# Designing a nanobody against a cupin domain-containing protein

The target is a cupin domain-containing protein from Flavobacteriales.

Target sequence: MKVKKNPKTQLLSEGKVFKNLKMMAEANTIGPKHLSVEESVLVILKGKAVLKINDKEYALEVGETKIIPGGIEHYLEIIEDTEAIHIMPVDNKIKILIE

Starting nanobody, numbered sequentially along the chain: QVQLQESGGGLVAAGGSLRLSCAASGNIRSFNAMGWYRQAPGKERELVASIFYDGSTNYADSVKGRFTISRDNAKNTVYLAMASLKPEDTAVYYCAAAEYLPPYYYDDFERDIDYWGQGTQVTVSS

Folding the sequences together gives this model.
Amino acid sequence: MKVKKNPKTQLLSEGKVFKNLKMMAEANTIGPKHLSVEESVLVILKGKAVLKINDKEYALEVGETKIIPGGIEHYLEIIEDTEAIHIMPVDNKIKILIE
Amino acid sequence: QVQLQESGGGLVAAGGSLRLSCAASGNIRSFNAMGWYRQAPGKERELVASIFYDGSTNYADSVKGRFTISRDNAKNTVYLAMASLKPEDTAVYYCAAAEYLPPYYYDDFERDIDYWGQGTQVTVSS
């Protein structure tokens, strides 16, 4: 049974166009359903996760990248302790869906 | 169009209590942050209290232990319970809300505010 838990997020660097965030999440957790204003890029550094979006699942493993479209609800299921870089426009924001 | 409307302000004696309410109208929306700011004459506007989608809260040091923020997500309403009021709490109090937030929290979310209320006067007499 998977526990709902927000990933930890840390700002690593910020330029004029992009900002780069570190994401860290524990194995056997499910992140919150959310959406962002702008599209973003997720790069897996360590671990294994599954992206759930549009009733589809995408396995995410070390070295893989994924474009996450803006405006589309999604969430992550964390299989192994995962670290990722999340690249997005500097003005990007997210909305967590409250149930 | 979303509008925020404060109520509950007024004149109260020092040591007294007030409860402010702020309700959103128009397109009913969920907000990832809501909060209260205040501005006294001749001073900069400052954060008083904030509450986030996960229920976490933040308070200015000057009000900790005396003020309590809460929200009703179903009604998109935020409240500020103010107790042990002091003359220094005299200010216009503004409701504020953000629909979206950066991927990490700031204690003060002012730069992310999408909507401001018009303000309600709180006056604490000696």

None of these binders has been made or tested, so all structures and binding effects are computed predictions.

## The CDR3 loop

Weaker or stronger: the binder with Y100L+D112S, both in CDR3?

Result: Predicted weaker. In the starting design, Y100 rests against the target's L35, V37, K93, I94 and K95, while D112 forms a salt bridge with K93. The variant cannot be placed reliably on the target, and either swap could be responsible. Both are dropped.

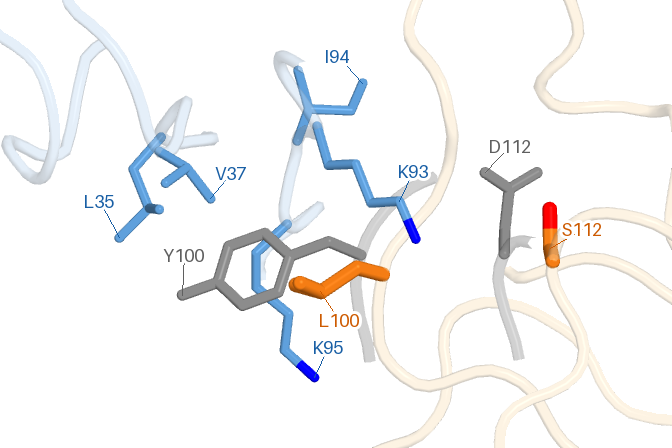
Y100L+D112S near the target's L35, V37 and K93 to K95, with old side chains gray, new ones orange and target residues blue. Each close-up shows one of several predicted models, with close polar atoms joined by dashes; some don't hold up in repeat predictions, and the text doesn't count them.

Relative to the starting design, would Y104P be expected to raise or lower binding?

Result: Raise it, most likely. Tyrosine touches the target's L11 and L21; proline keeps both and adds T9 and Q10. The binder's neighboring P103 gains a backbone hydrogen bond to K19 and contact with K93 and I94, though Y100 leaves L35. A compact, rigid ring may seat the loop better against these strands. Y104P is kept.

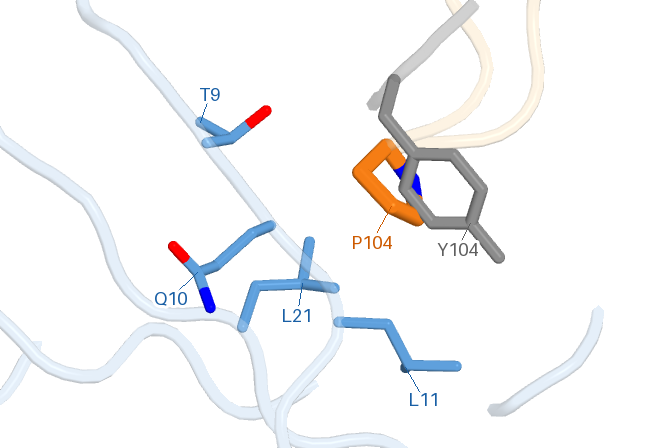
Y104P beside the target's T9, Q10, L11 and L21.

Does P103F, one position earlier, compromise binding?

Result: No, predicted binding is intact. Phenylalanine preserves the backbone hydrogen bond to the target's K19 and the contacts with M88 and I94, trading K93 for T9 and L21. Elsewhere, the binder's N32 loses its packing on I96, and Y53 loses a hydrogen bond to N6. Gains and losses may cancel, and proline stays.

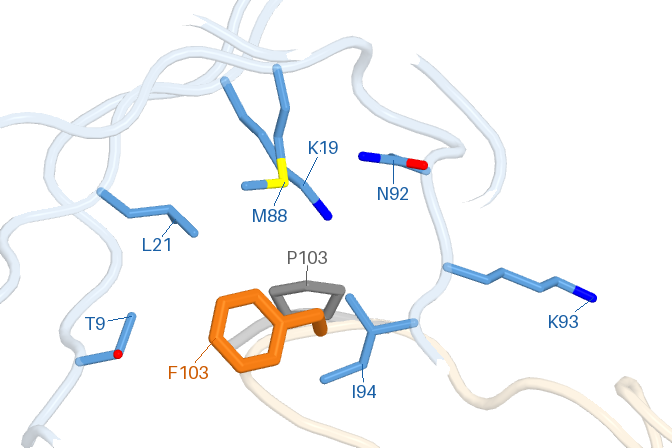
P103F among the target's T9, K19, L21, M88, K93 and I94.

Is the binder weaker or stronger with P102N?

Result: Stronger, in the prediction. Proline only grazes the target's N92 and K93, whereas asparagine hydrogen-bonds to K19. The binder's Y105 also gains a hydrogen bond to E14, while P103 loses M88 and K93, and D112 eases away from K93. An amide that can accept a bond from lysine plausibly makes better use of this position. P102N joins Y104P in the best design so far.

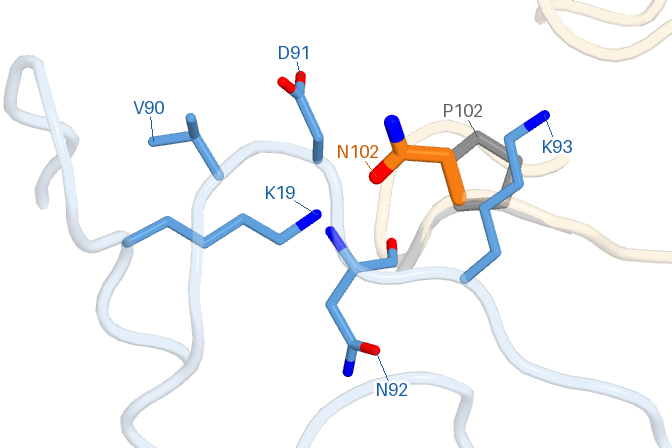
P102N near the target's K19 and V90 to K93.

## Around the target's K95 and I98

Would E99D, in CDR3, be expected to raise or lower binding against the best design so far?

Result: Neither; binding would likely stay much the same. Aspartate is one carbon shorter than glutamate but carries the same charge, and it still lies against the target's K95 and forms the salt bridge. The binder keeps E99.

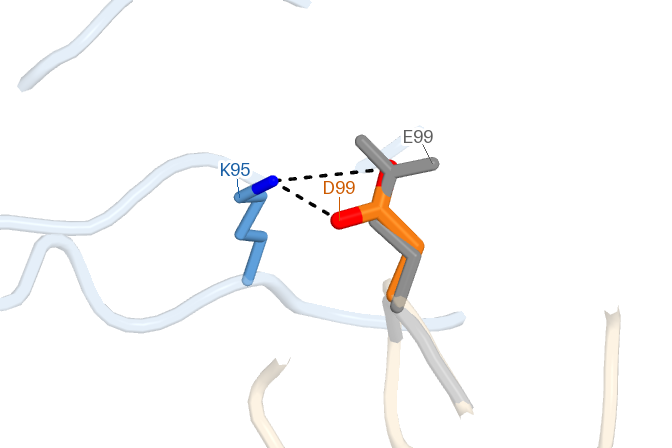
E99D opposite the target's K95.

Does reversing that charge with E99K compromise binding?

Result: Yes, predicted binding suffers. The salt bridge disappears, and the new lysine scarcely reaches the target's K95. Repulsion between two positive side chains is a likely cause, and the swap is dropped.

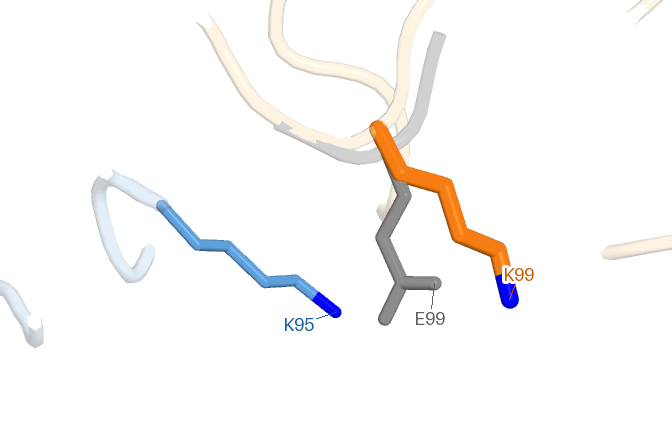
E99K opposite the target's K95.

Weaker or stronger: the binder with S30T, in CDR1?

Result: Neither, by prediction. Serine brushes the target's K95, I96 and I98, and threonine, with its extra methyl group, settles against I98. The binder's N73 loses contact with that same residue, as it does with both preceding swaps. The added packing brings no clear benefit, so S30 stays.

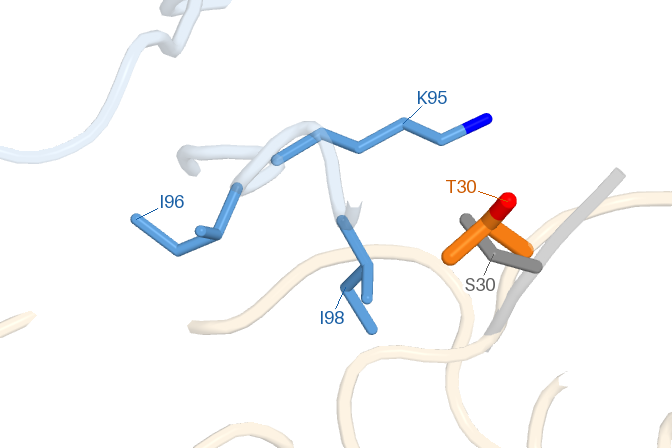
S30T beside the target's K95, I96 and I98.

Should S30E raise or lower binding?

Result: Neither; it would likely leave binding unchanged. Glutamate could in principle pair with the target's K95, but it only skims K95 through I98 and forms no salt bridge. Placing an acid near a lysine does not guarantee that they pair. The swap is set aside.

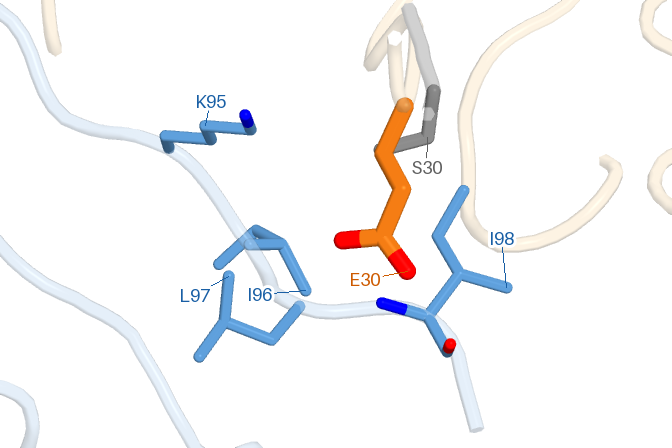
S30E alongside the target's K95 to I98.

Back in CDR3, does E99S compromise binding?

Result: No, computed binding holds. Serine gives up the salt bridge and makes only faint contact with the target's K95, while the binder's R29 gains a hydrogen bond to the backbone of the target's last residue. That bond may compensate, but the salt bridge looks dispensable, which suggests that lysine's penalty here comes from more than losing it. The binder retains glutamate.

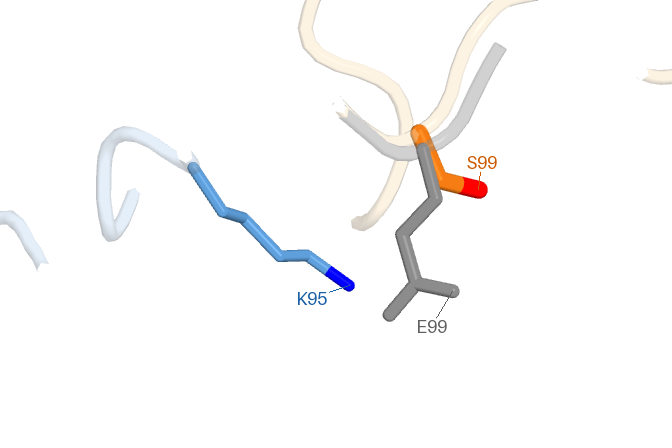
E99S opposite the target's K95.

## CDR2 and the target's N6, I96 and I98

Is the binder weaker or stronger with D54F?

Result: Neither, in the model. Aspartate and phenylalanine both make only glancing contact with the target's N6. So large a change in chemistry with so little effect suggests a position at the margin of the interface. D54 stays.

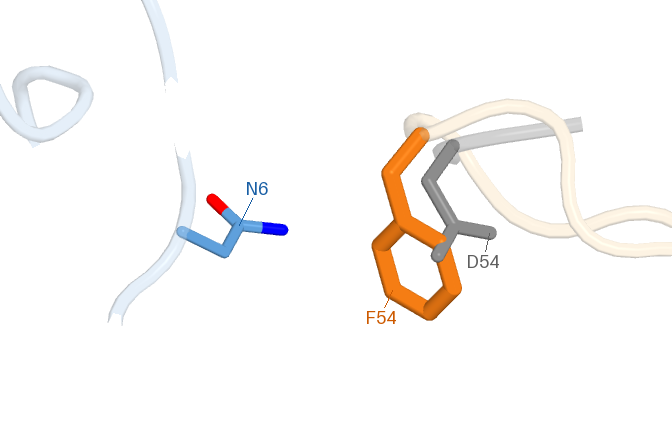
D54F near the target's N6.

Would Y53A be expected to raise or lower binding?

Result: Lower it, most likely. Alanine still touches the target's I96 and I98, but a methyl group offers far less surface than a tyrosine ring, which may explain the decline. New hydrogen bonds from the binder's N32 to the I94 backbone and from D54 to N6 do not make up for it, and the Y105 bond to E14 is lost. The swap is dropped.

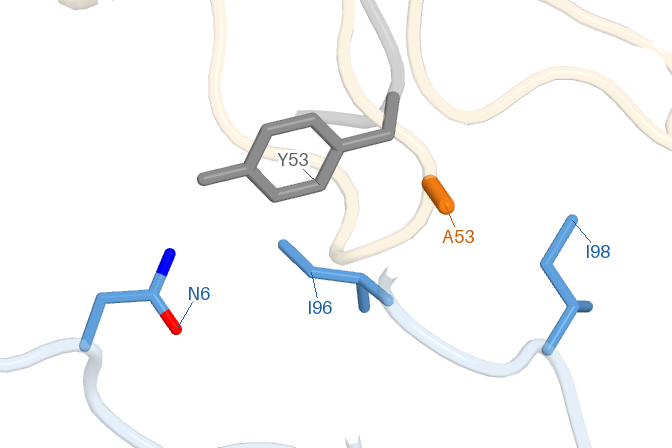
Y53A with the target's N6, I96 and I98.

Does Y53M compromise binding?

Result: Yes, predicted binding falls sharply. Methionine touches the target's I98 but loses I96, and the binder's Y105 again releases E14. N102 gains a hydrogen bond to the V90 backbone and P103 regains M88, without rescuing the variant. Taken with alanine, this suggests that the two isoleucines favor a broad, flat ring over just any nonpolar side chain. Y53 is retained.

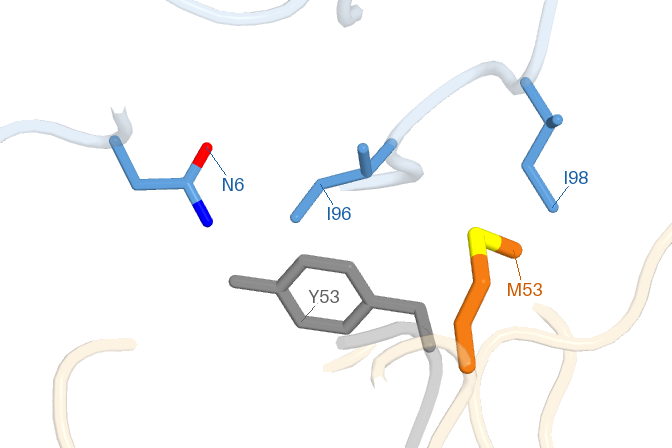
Y53M with the target's N6, I96 and I98.

## CDR3 and CDR1 along the target's strands

Weaker or stronger: the binder with Y100F+I113V, both in CDR3?

Result: Neither, as predicted. Phenylalanine covers the target's V37, K93, I94 and K95 just as tyrosine does, so the hydroxyl appears unnecessary. At binder position 113, neither isoleucine nor valine makes lasting contact with the target. A few contacts come and go elsewhere, and the pair is not adopted.

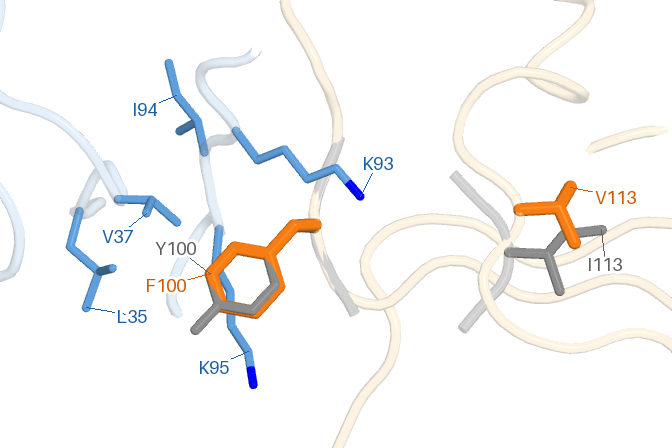
Y100F+I113V, shown with the target's L35, V37 and K93 to K95.

Would N32H+P104L, in CDR1 and CDR3, be expected to raise or lower binding?

Result: Lower it, most likely, and by a large margin. Histidine still touches the target's I96 but loses asparagine's hydrogen bond to its backbone and the contact with K95. Leucine keeps proline's contacts with L11 and L21, yet the binder's N102 and P103 both lose their hydrogen bonds to K19. Losing anchors in two loops probably outweighs L101's new packing on I94 and I96. The damage cannot be assigned to one swap, and both are dropped.

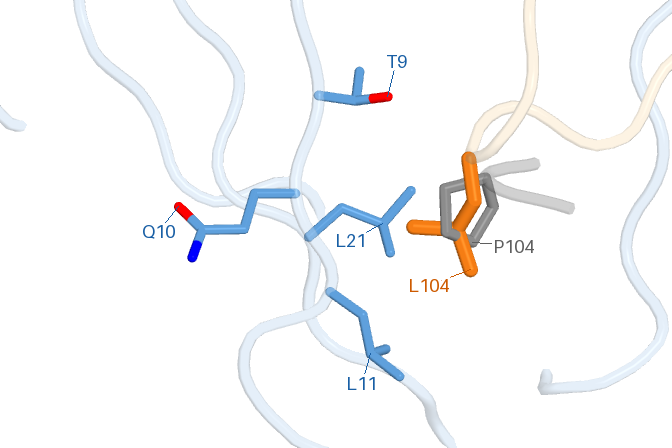
The P104L swap beside the target's T9, Q10, L11 and L21.

Does D114S, late in CDR3, compromise binding?

Result: No, binding is predicted to be intact. Aspartate only brushes the target's K93 in this design, and serine makes no persistent contact, so there seems to be little to lose. D114 stays.

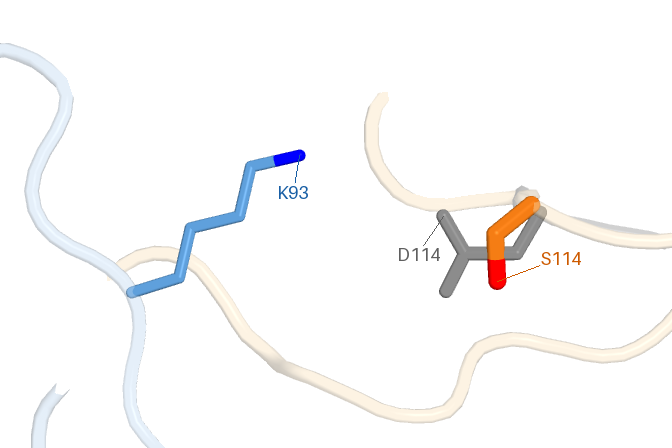
D114S near the target's K93.

Is the binder weaker or stronger with Y100F+D112S?

Result: Predicted stronger. Phenylalanine preserves tyrosine's contacts with the target's V37 and K93 to K95, while serine gives up what is by now a faint contact with K93. The binder's P103 picks up M88 and K93, and P104 picks up T9, so the loop may be sitting more snugly. The Y105 bond to E14 is lost, suggesting it is not essential.

Y100F brings no gain alongside I113V, which hints at a role for D112S, but neither swap is tried alone. The contrast with Y100L+D112S hints that binder position 100 needs a ring, although that variant also lacks P104 and N102. Y100F+D112S is carried into the best design so far.

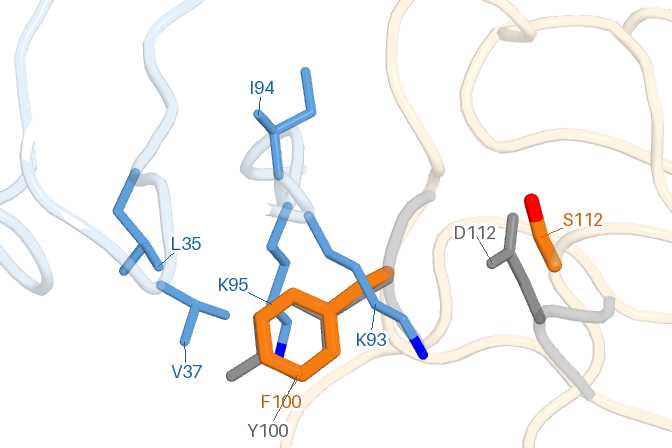
Y100F+D112S, shown with the target's L35, V37 and K93 to K95.

Would P103I be expected to raise or lower binding?

Result: Lower it, most likely. The binder shifts on the target, and isoleucine lies against L11 and L21 instead of proline's M88, K93 and I94. The backbone hydrogen bond to K19 passes from binder position 103 to N102, and P104 leaves Q10 and L11. Since phenylalanine is tolerated in an earlier design, the trouble may be isoleucine's branching next to the backbone more than the loss of proline. P103 is retained.

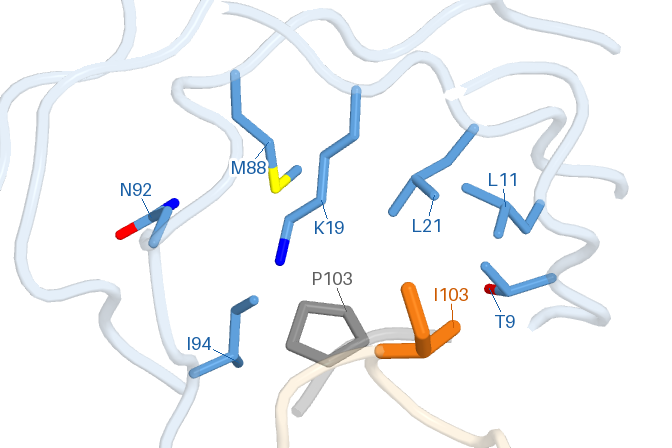
P103I among the target's L11, K19, L21, M88 and I94.

Does I28L, in CDR1, compromise binding?

Result: No, modelled binding is about the same. Isoleucine just grazes the target's K95 and leucine has no stable contact, so this position seems to contribute little directly. I28 stays.

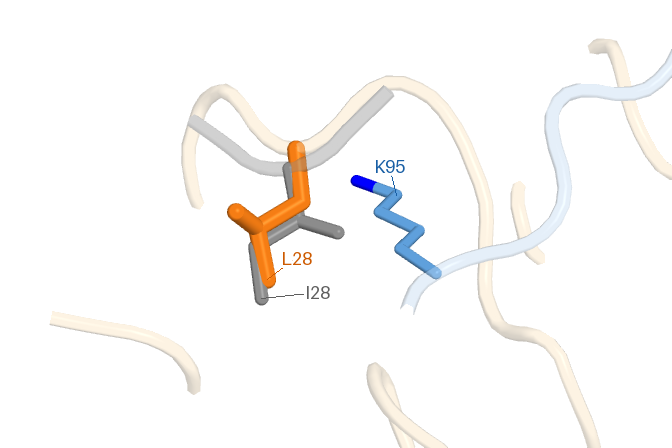
I28L near the target's K95.

## What this target wants from a binder

The best design overall carries Y100F, P102N, Y104P and D112S. It is predicted to bind far better than the starting nanobody, with a confidently modelled interface.

Final sequence: QVQLQESGGGLVAAGGSLRLSCAASGNIRSFNAMGWYRQAPGKERELVASIFYDGSTNYADSVKGRFTISRDNAKNTVYLAMASLKPEDTAVYYCAAAEFLNPPYYDDFERSIDYWGQGTQVTVSS

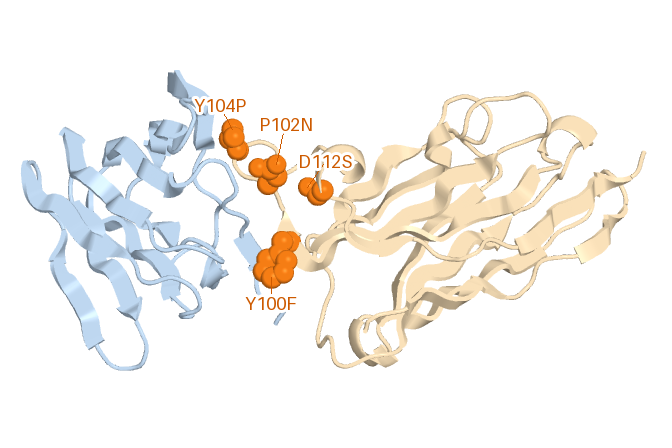
The final complex, with the target pale blue, the binder pale orange and side chains that differ from the start as orange spheres.

The predictions favor a CDR3 fitted closely to the target's strands. An aromatic ring at binder position 100 covers V37 and K93 to K95, while L101 pairs backbone to backbone with I94. The binder's polar N102 and the backbone of P103 both hydrogen-bond to the target's K19. Proline suits position 103, against M88, K93 and I94, and position 104, against T9 to L11 and L21. Nearby, the binder's Y106 rests on T9 and I94.

Outside CDR3, the predictions favor tyrosine at binder position 53, spanning the target's I96 and I98, and support keeping N32 with its hydrogen bond to the I96 backbone.

Salt bridges appear less decisive. Binder position 99 accepts either acid or serine, and the best design does without D112, with D114 pairing with the target's K93. Binder positions 28, 30 and 54 tolerate the swaps tried but gain nothing from them.

The predictions argue against a positive charge at binder position 99, alanine or methionine at 53, isoleucine at 103, and the pairs Y100L+D112S and N32H+P104L.